Biochemist: The target is a TerB family tellurite resistance protein from Bacteroides.

Target sequence: MATDYSRLMNIINSEKERSRRMMSSLRVEDKIAILQLVCQLRLSADGSMVEERDNCVVDYVLKELGYDTNSDSGAIAGNILWNQATEANPFKAFQIVSELNRDVKNEVRVILLQICKMGGNFMNRVNIAQQIFQRTNIEYYPL

Starting minibinder sequence: MEPSEEEKEEVLKRVARALSVLDEEIFMEIGERVAELAEEKGIDSDSEDVEELLKLLKKAMKDKIENEKLSPFDKMIMEYAIKKIDEFLSR

Predicted starting complex, target first:
């Protein structure tokens, strides 16, 4: 813990906390737009791990948006937001996210790429994420 | 010309953000390798030299890519981080 590793971990944790504060402060309509992009991103092409991945994906993103899904009130608020996102217009979501500032867009990129990892067949999910990045003018890692 | 302390911190934060998408186990292994490399070079683990930390990080990631089978995603993330480190060090 008193090594270069400890310093790097402190930096990562500090950046994660800063990102959560930034994302938590977004307008509700911005959060709904981001969650709509998550709806578009499939967890698995074959659907074989749907229950585990769906729970992990929704919980992860809601926590990144500032909802304490471990509490009753946070879980209720988070579920309401998720339900609104499943009904939201995807083209409007592209427009809203494309207008977010660079730091927020960078965090959306991290969130969507992390979702791509949360199951098998990540190449298919990365391809879908790349289409989303194109539509929202989000930079992505070259493959 | 010397990068400002702000420029050094920005590169380190950008690399840290990229690595945050790695599996926790893989990230922990990279950190352990950095610590091993620091000990081998006799470098104080509390060093504030950002360039030295970035060099150790690069070496640790290269070692992992060369010596272990990684998912294409984890390899992609590490190669991106190495590229950003190289861009900074070659200034």
């Amino acid at each position: 813990m008193a090594t270069d590793y400890s310093r790097l971990m402190n930096i990562i944790n500090s950046e994660k906390e800063r990102s959560r504060r930034m994302m938590s402060s977004l307008r509700v309509e911005d959060k709904i737009a981001i969650l709509q992009l998550v709806c578009q991103l499939r967890l698995s092409a074959d659907g074989s791990m749907v229950e585990e991945r769906d729970n992990c994906v929704v919980d992860y993103v809601l926590k990144e948006l500032g909802y304490d899904t471990n509490s009753d009130s946070g879980a209720i608020a988070g579920n309401i937001l998720w339900n609104q996102a499943t009904e939201a217009n995807p083209f409007k979501a592209f427009q809203i996210v494309s207008e977010l500032n660079r730091d927020v867009k960078n965090e959306v990129r991290v969130i969507l790429l992390q979702i791509c990892k949360m199951g098998g067949n990540f190449m298919n999910r990365v391809n879908i994420a790349q289409q989303i990045f194109q539509r929202t003018n989000i930079e992505y890692y070259p493959l | 010309m010397e990068p400002s302390e702000e420029e050094k911190e920005e590169v380190l934060k950008r690399v840290a953000r990229a690595l945050s998408v790695l599996d926790e186990e893989i990230f922990m292994e990279i950190g352990e390798r950095v610590a091993e490399l620091a000990e081998e070079k006799g470098i104080d683990s509390d060093s504030e030299d950002v360039e030295e930390l970035l060099k150790l990080l690069k070496k640790a990631m290269k070692d992992k890519i060369e010596n272990e089978k990684l998912s294409p995603f984890d390899k992609m993330i590490m190669e991106y981080a190495i590229k950003k480190i190289d861009e900074f060090l070659s200034r």

All structures, and every verdict on whether a swap helps binding, are computed rather than measured.

In the binder's helix 2, F27 rests against the target's Y5, L8, M9 and I12. Does the F27I variant outperform the starting design?

Structural biologist: It does, by a wide predicted margin, and becomes the working design. I27 keeps those contacts except Y5. Elsewhere, binder E24 reaches target M9 and binder R17 reaches target K16, while binder K13 loses its salt bridge to target E15. A smaller hydrophobic side chain may let the helices settle together better.

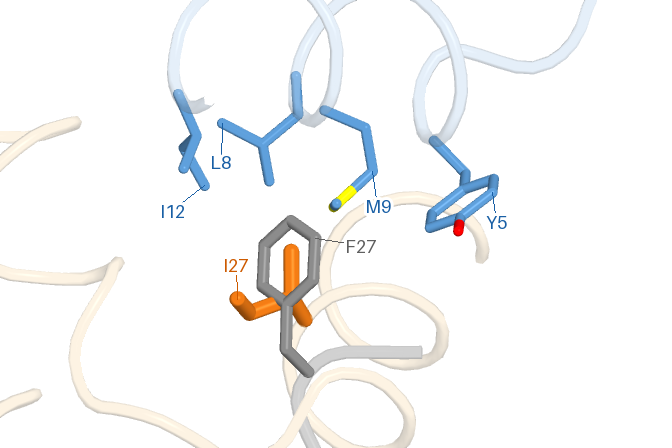
F27I beside target Y5, L8, M9 and I12, with the old side chain gray, the new one orange and target residues blue. Only one of the repeated predictions is pictured each time, with dashes for its possible hydrogen bonds; the text goes by what most predictions agree on, which may be fewer bonds.

Biochemist: Binder L19, in helix 1, has no steady contact with the target. Is complex formation favoured or disfavoured by L19F?

Structural biologist: Strongly disfavoured in the prediction, and the variant cannot be placed reliably on the target. Perhaps the larger ring disrupts the binder's own packing.

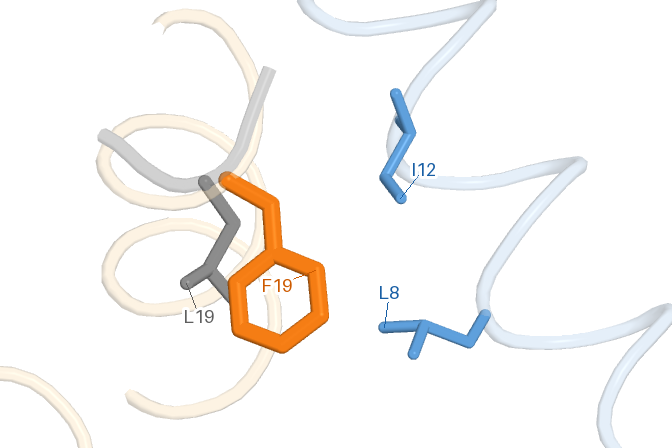
L19F with target L8 and I12.

Biochemist: S20, also in helix 1, only grazes target I12, K16, V110 and Q114. Is binding stronger or weaker with S20E?

Structural biologist: Weaker, as modelled. The glutamate meets target K16 but lies near the negatively charged target E107. Binder R17 also loses its contacts with target K16, E64 and V110. Charge repulsion and a disturbed arginine probably outweigh the new contact.

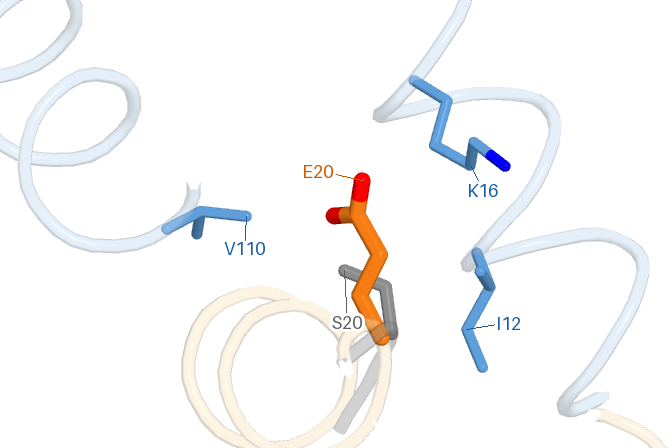
S20E alongside target I12, K16 and V110.

Biochemist: D46 sits in a binder loop, without a lasting target contact. Is D46Q good or bad for binding?

Structural biologist: Neither: predicted binding is about the same, so the working design keeps D46. The glutamine touches target T3 and hydrogen bonds to it, while binder L57 loses touch with target L8. The gain and loss may cancel.

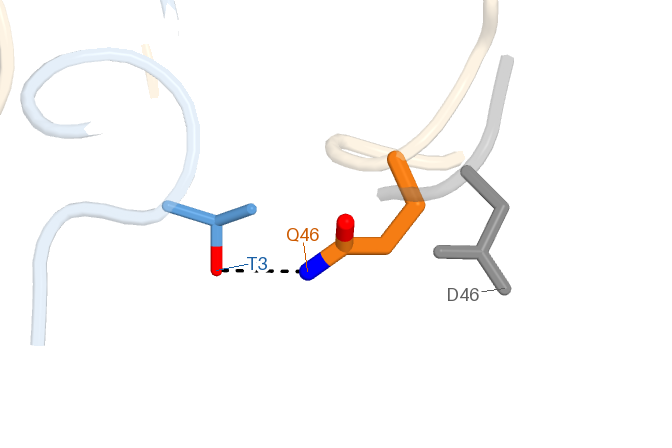
D46Q next to target T3.

Biochemist: A16, in binder helix 1, lies against target I11. What do you predict for complex formation with A16L?

Structural biologist: It is predicted to be favoured, and A16L joins F27I in the working design. Leucine reaches target L8 as well as I11, plausibly filling hydrophobic space that alanine leaves open. Nearby contacts shift too: binder S20 settles against target I12, binder V21 trades target Q114 for L113, and binder I27 trades target L8 for Y5.

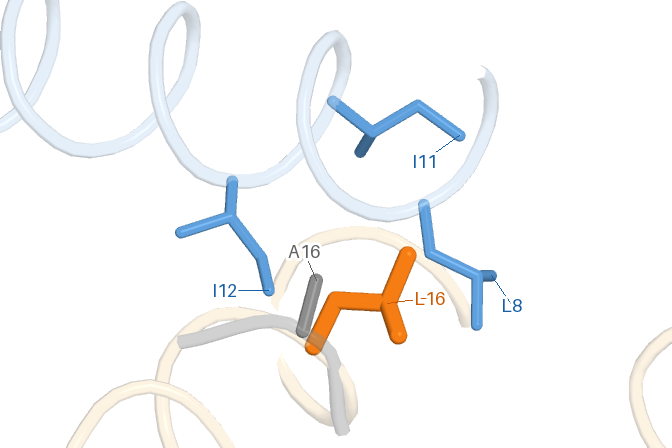
A16L with target L8, I11 and I12.

Biochemist: K84, in binder helix 4, touches target E139 and forms a salt bridge with it. If we make K84M, do we lose affinity?

Structural biologist: Yes, predicted affinity falls. Methionine finds no stable partner on the target, and the recently gained contacts with target I12 and L113 disappear. The positive charge seems to matter, since a neutral chain of similar length cannot form the salt bridge.

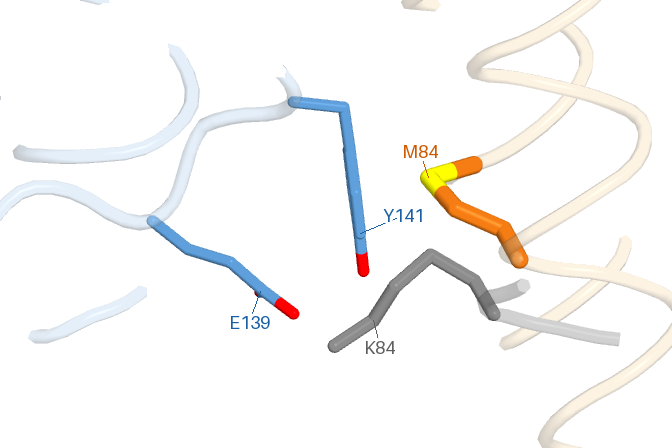
K84M near target E139 and Y141.

Biochemist: L22, in the loop after binder helix 1, just brushes target K117. Does L22S outperform the working design?

Structural biologist: No, it is predicted to do far worse, with no dependable bound arrangement. That faint contact hardly explains the drop. Leucine may instead anchor the loop against the binder's body, which a small polar serine would do poorly.

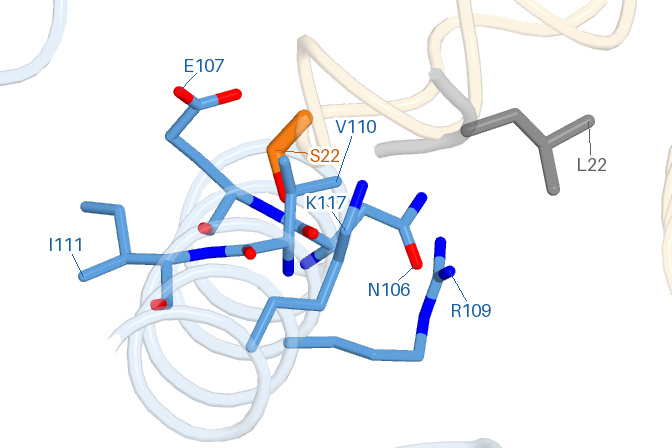
L22S laid onto the earlier design's pose, with target residues including R109, V110 and K117.

Biochemist: E79, in binder helix 4, leans on target Y141. Does E79P favour or disfavour the complex?

Structural biologist: It heavily disfavours the modelled complex. Proline makes no steady target contact, and binder K84 stops packing against target E139. Proline lacks the backbone amide hydrogen that helices use for hydrogen bonding, so it likely distorts this part of the binding surface.

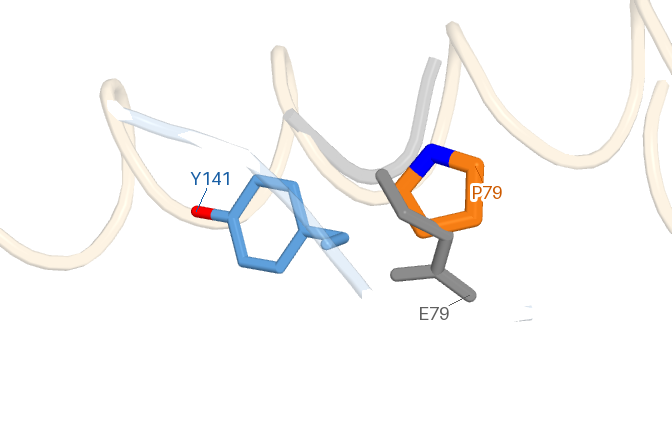
E79P beside target Y141.

Biochemist: L53, in binder helix 3, makes only glancing contact with target R7. Stronger or weaker binding for L53V?

Structural biologist: Much weaker, by prediction. Valine still skims R7, but binder V21 loses target L113 and binder P72 loses target M123. Being shorter and branched near the backbone, valine suits helices less well, and it may alter the binder's packing enough to move distant contacts.

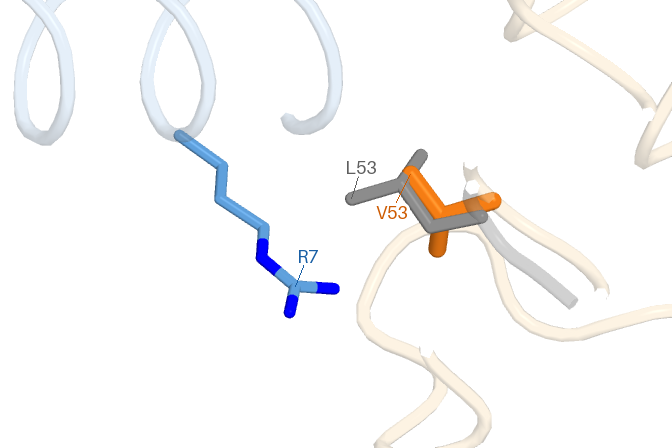
L53V with target R7.

Biochemist: R14, in binder helix 1, sits near another positive charge, target R102. Is R14I good or bad for binding?

Structural biologist: Bad, according to the prediction. Isoleucine removes that pairing of like charges but has no regular target contact, and binder K84 loses its packing against target E139. The local contacts don't explain the result.

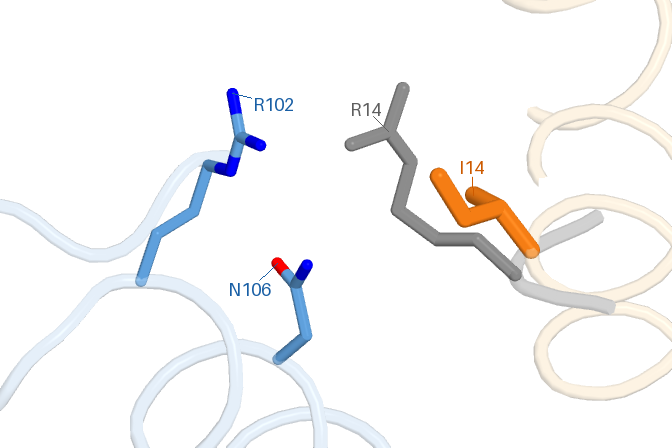
R14I near target R102 and N106.

Biochemist: F73, in binder helix 4, nestles among target L113, K117, F122 and V126. What is the forecast for complex formation with F73H?

Structural biologist: It is predicted to be strongly disfavoured. Histidine retains K117 and F122 but loses L113 and V126. This largely hydrophobic patch of the target appears to need more than a smaller, more polar ring can offer.

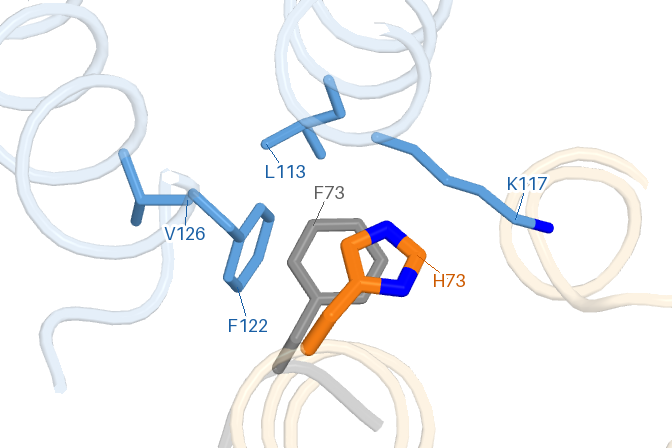
F73H among target L113, K117, F122 and V126.

Biochemist: L57, in binder helix 3, contacts target L8. Does L57E cost us affinity?

Structural biologist: Yes, expected affinity falls sharply, and no trustworthy bound structure emerges. Glutamate probably puts a charge where hydrophobic side chains meet, and burying an unpaired charge is costly.

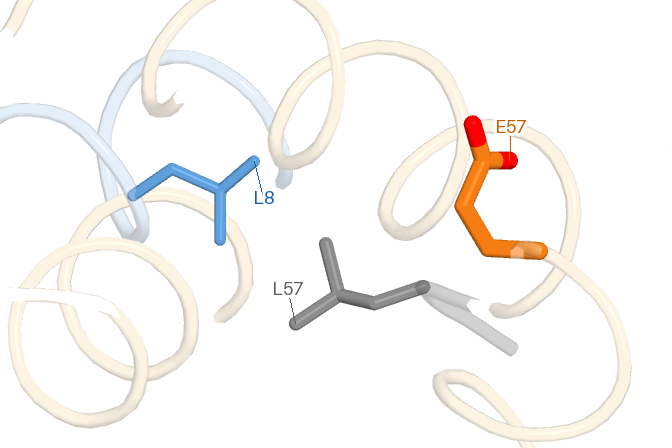
L57E superimposed on the earlier design's pose, beside target L8.

Biochemist: Back to binder L53 and its light touch on target R7. Does L53Q bind better than the working design?

Structural biologist: No, it underperforms in the prediction. Glutamine has no steady target contact, binder I27 loses target Y5, and binder A35 loses a backbone hydrogen bond to target D4. Both swaps at position 53 suggest that leucine supports the binder's shape. Glutamine, though polar, suits a helix better than valine, which may explain its smaller penalty.

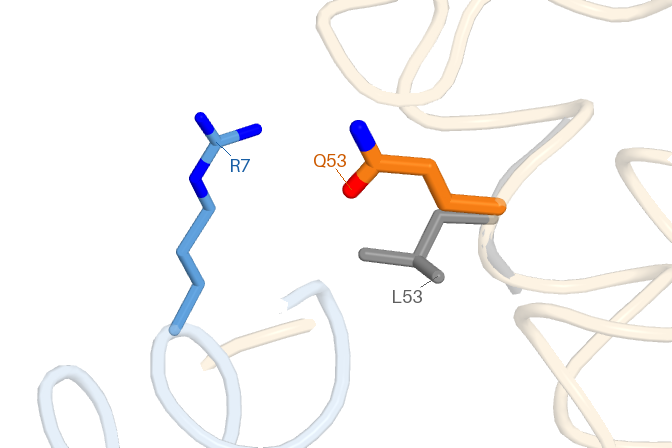
L53Q with target R7.

Biochemist: R17, in binder helix 1, lies along target K16 and V110 and forms salt bridges with target E64 and E107. Is the complex favoured or disfavoured by R17S?

Structural biologist: Greatly disfavoured, as computed. Serine manages only a faint contact with V110, and both salt bridges vanish. Binder K13 regains its bridge to target E15, but that apparently cannot replace arginine's reach and charge at this acidic spot.

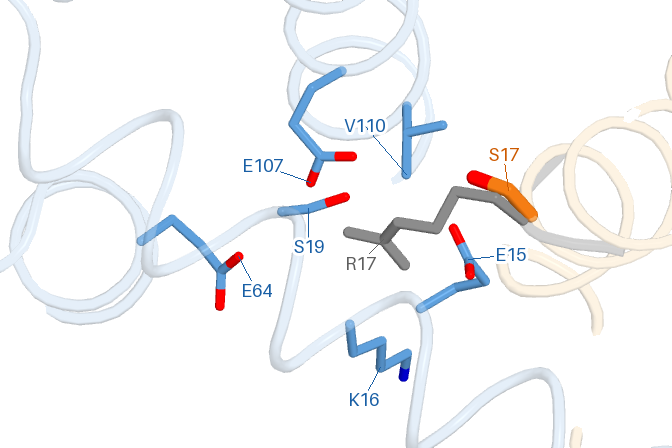
R17S with target residues including K16, E64, E107 and V110.

Biochemist: Y80, in binder helix 4, sits against target R109, E139 and Y141 and hydrogen bonds to R109. Which word fits binding with Y80M, stronger or weaker?

Structural biologist: Weaker is the prediction. Methionine holds on to Y141 alone, and binder V21 loses target L113. Tyrosine likely suits this mixed surface because it offers both a broad ring and a hydroxyl for hydrogen bonding.

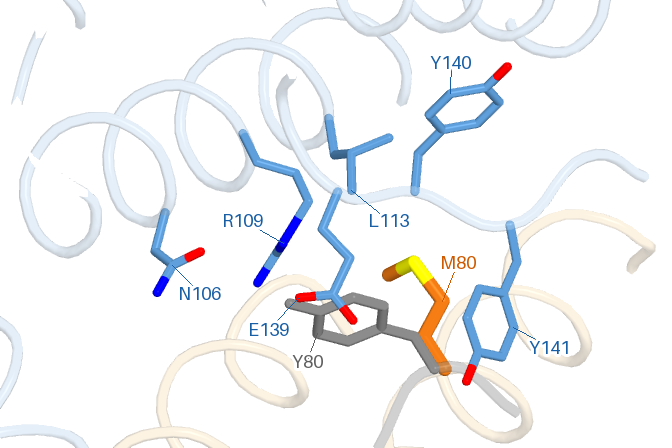
Y80M with target residues including R109, E139 and Y141.

Biochemist: Binder L12, in helix 1, now scarcely reaches target I11. Good or bad for binding: L12Q?

Structural biologist: Very bad for predicted binding, and the variant's position on the target is uncertain. With so little direct contact to lose, the likelier cause is that polar glutamine weakens the hydrophobic packing holding helix 1 in place.

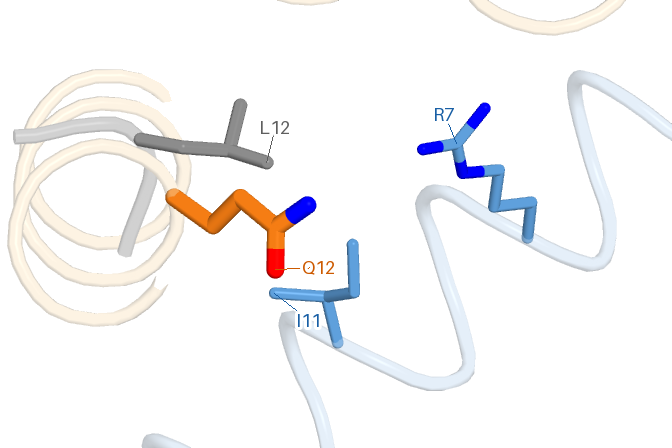
L12Q overlaid on the earlier design's pose, with target R7 and I11.

Biochemist: M76, in binder helix 4, fits against target V126, Y141 and L143. How should M76E affect complex formation?

Structural biologist: Formation is predicted to be much less favourable. Glutamate still touches Y141 and adds a hydrogen bond to it, but gives up V126 and L143. Other binder residues lose contacts with target Y5, I12 and V110. The hydrogen bond seems poor compensation for putting a charge on a hydrophobic patch.

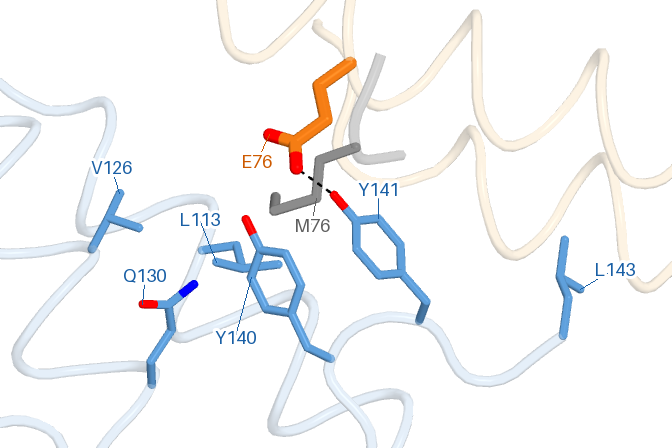
M76E with target residues including V126, Y141 and L143.

Biochemist: A18, in binder helix 1, lightly touches target R109 and V110. If we make A18D, do we lose affinity?

Structural biologist: No, we gain predicted affinity, and the swap enters the working design. Aspartate forms a salt bridge with target R109, the likely source of the benefit. Binder E10 also no longer sits near the like-charged target D103, although binder E79 loses its contact with target Y141.

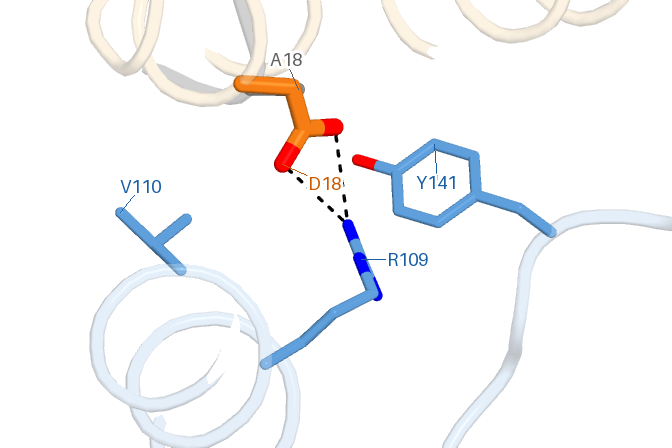
A18D beside target R109, V110 and Y141.

Biochemist: Which design comes out best overall?

Structural biologist: The one carrying F27I+A16L+A18D. It is predicted to bind far better than the starting design, and its interface is modelled with confidence.

Its sequence is: MEPSEEEKEEVLKRVLRDLSVLDEEIIMEIGERVAELAEEKGIDSDSEDVEELLKLLKKAMKDKIENEKLSPFDKMIMEYAIKKIDEFLSR

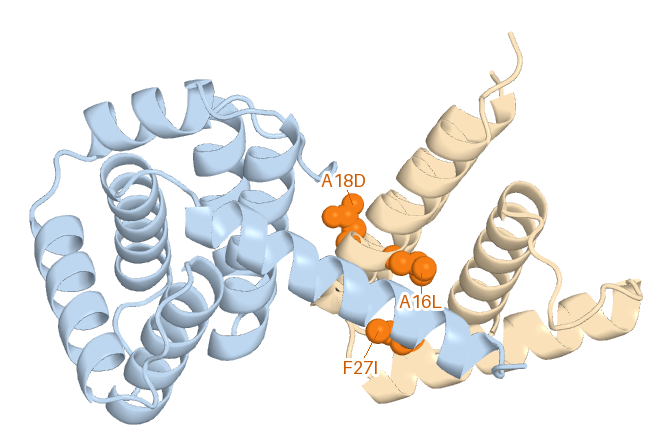
The whole final complex, with the target pale blue, the binder pale orange and side chains that differ from the start as orange spheres.

Biochemist: So what does this target want from a binder?

Structural biologist: The predictions favour well-fitted hydrophobic side chains on two patches. Around target L8, I11 and I12, they prefer leucine at binder positions 16 and 57, and isoleucine over phenylalanine at 27. Around target F122, V126 and Y141, they prefer binder F73 and M76, with Y80 supplying a ring and a hydroxyl at the polar edge.

They also favour complementary charges around those patches: binder R17 with target E107, binder D18 with target R109, and binder K84 with target E139.

They argue against charges on the hydrophobic patches, glutamate at binder position 20 near target E107, and proline at 79 in helix 4. They also favour keeping binder L12, L19, L22 and L53, which touch the target little or not at all but probably hold the binding surface in shape.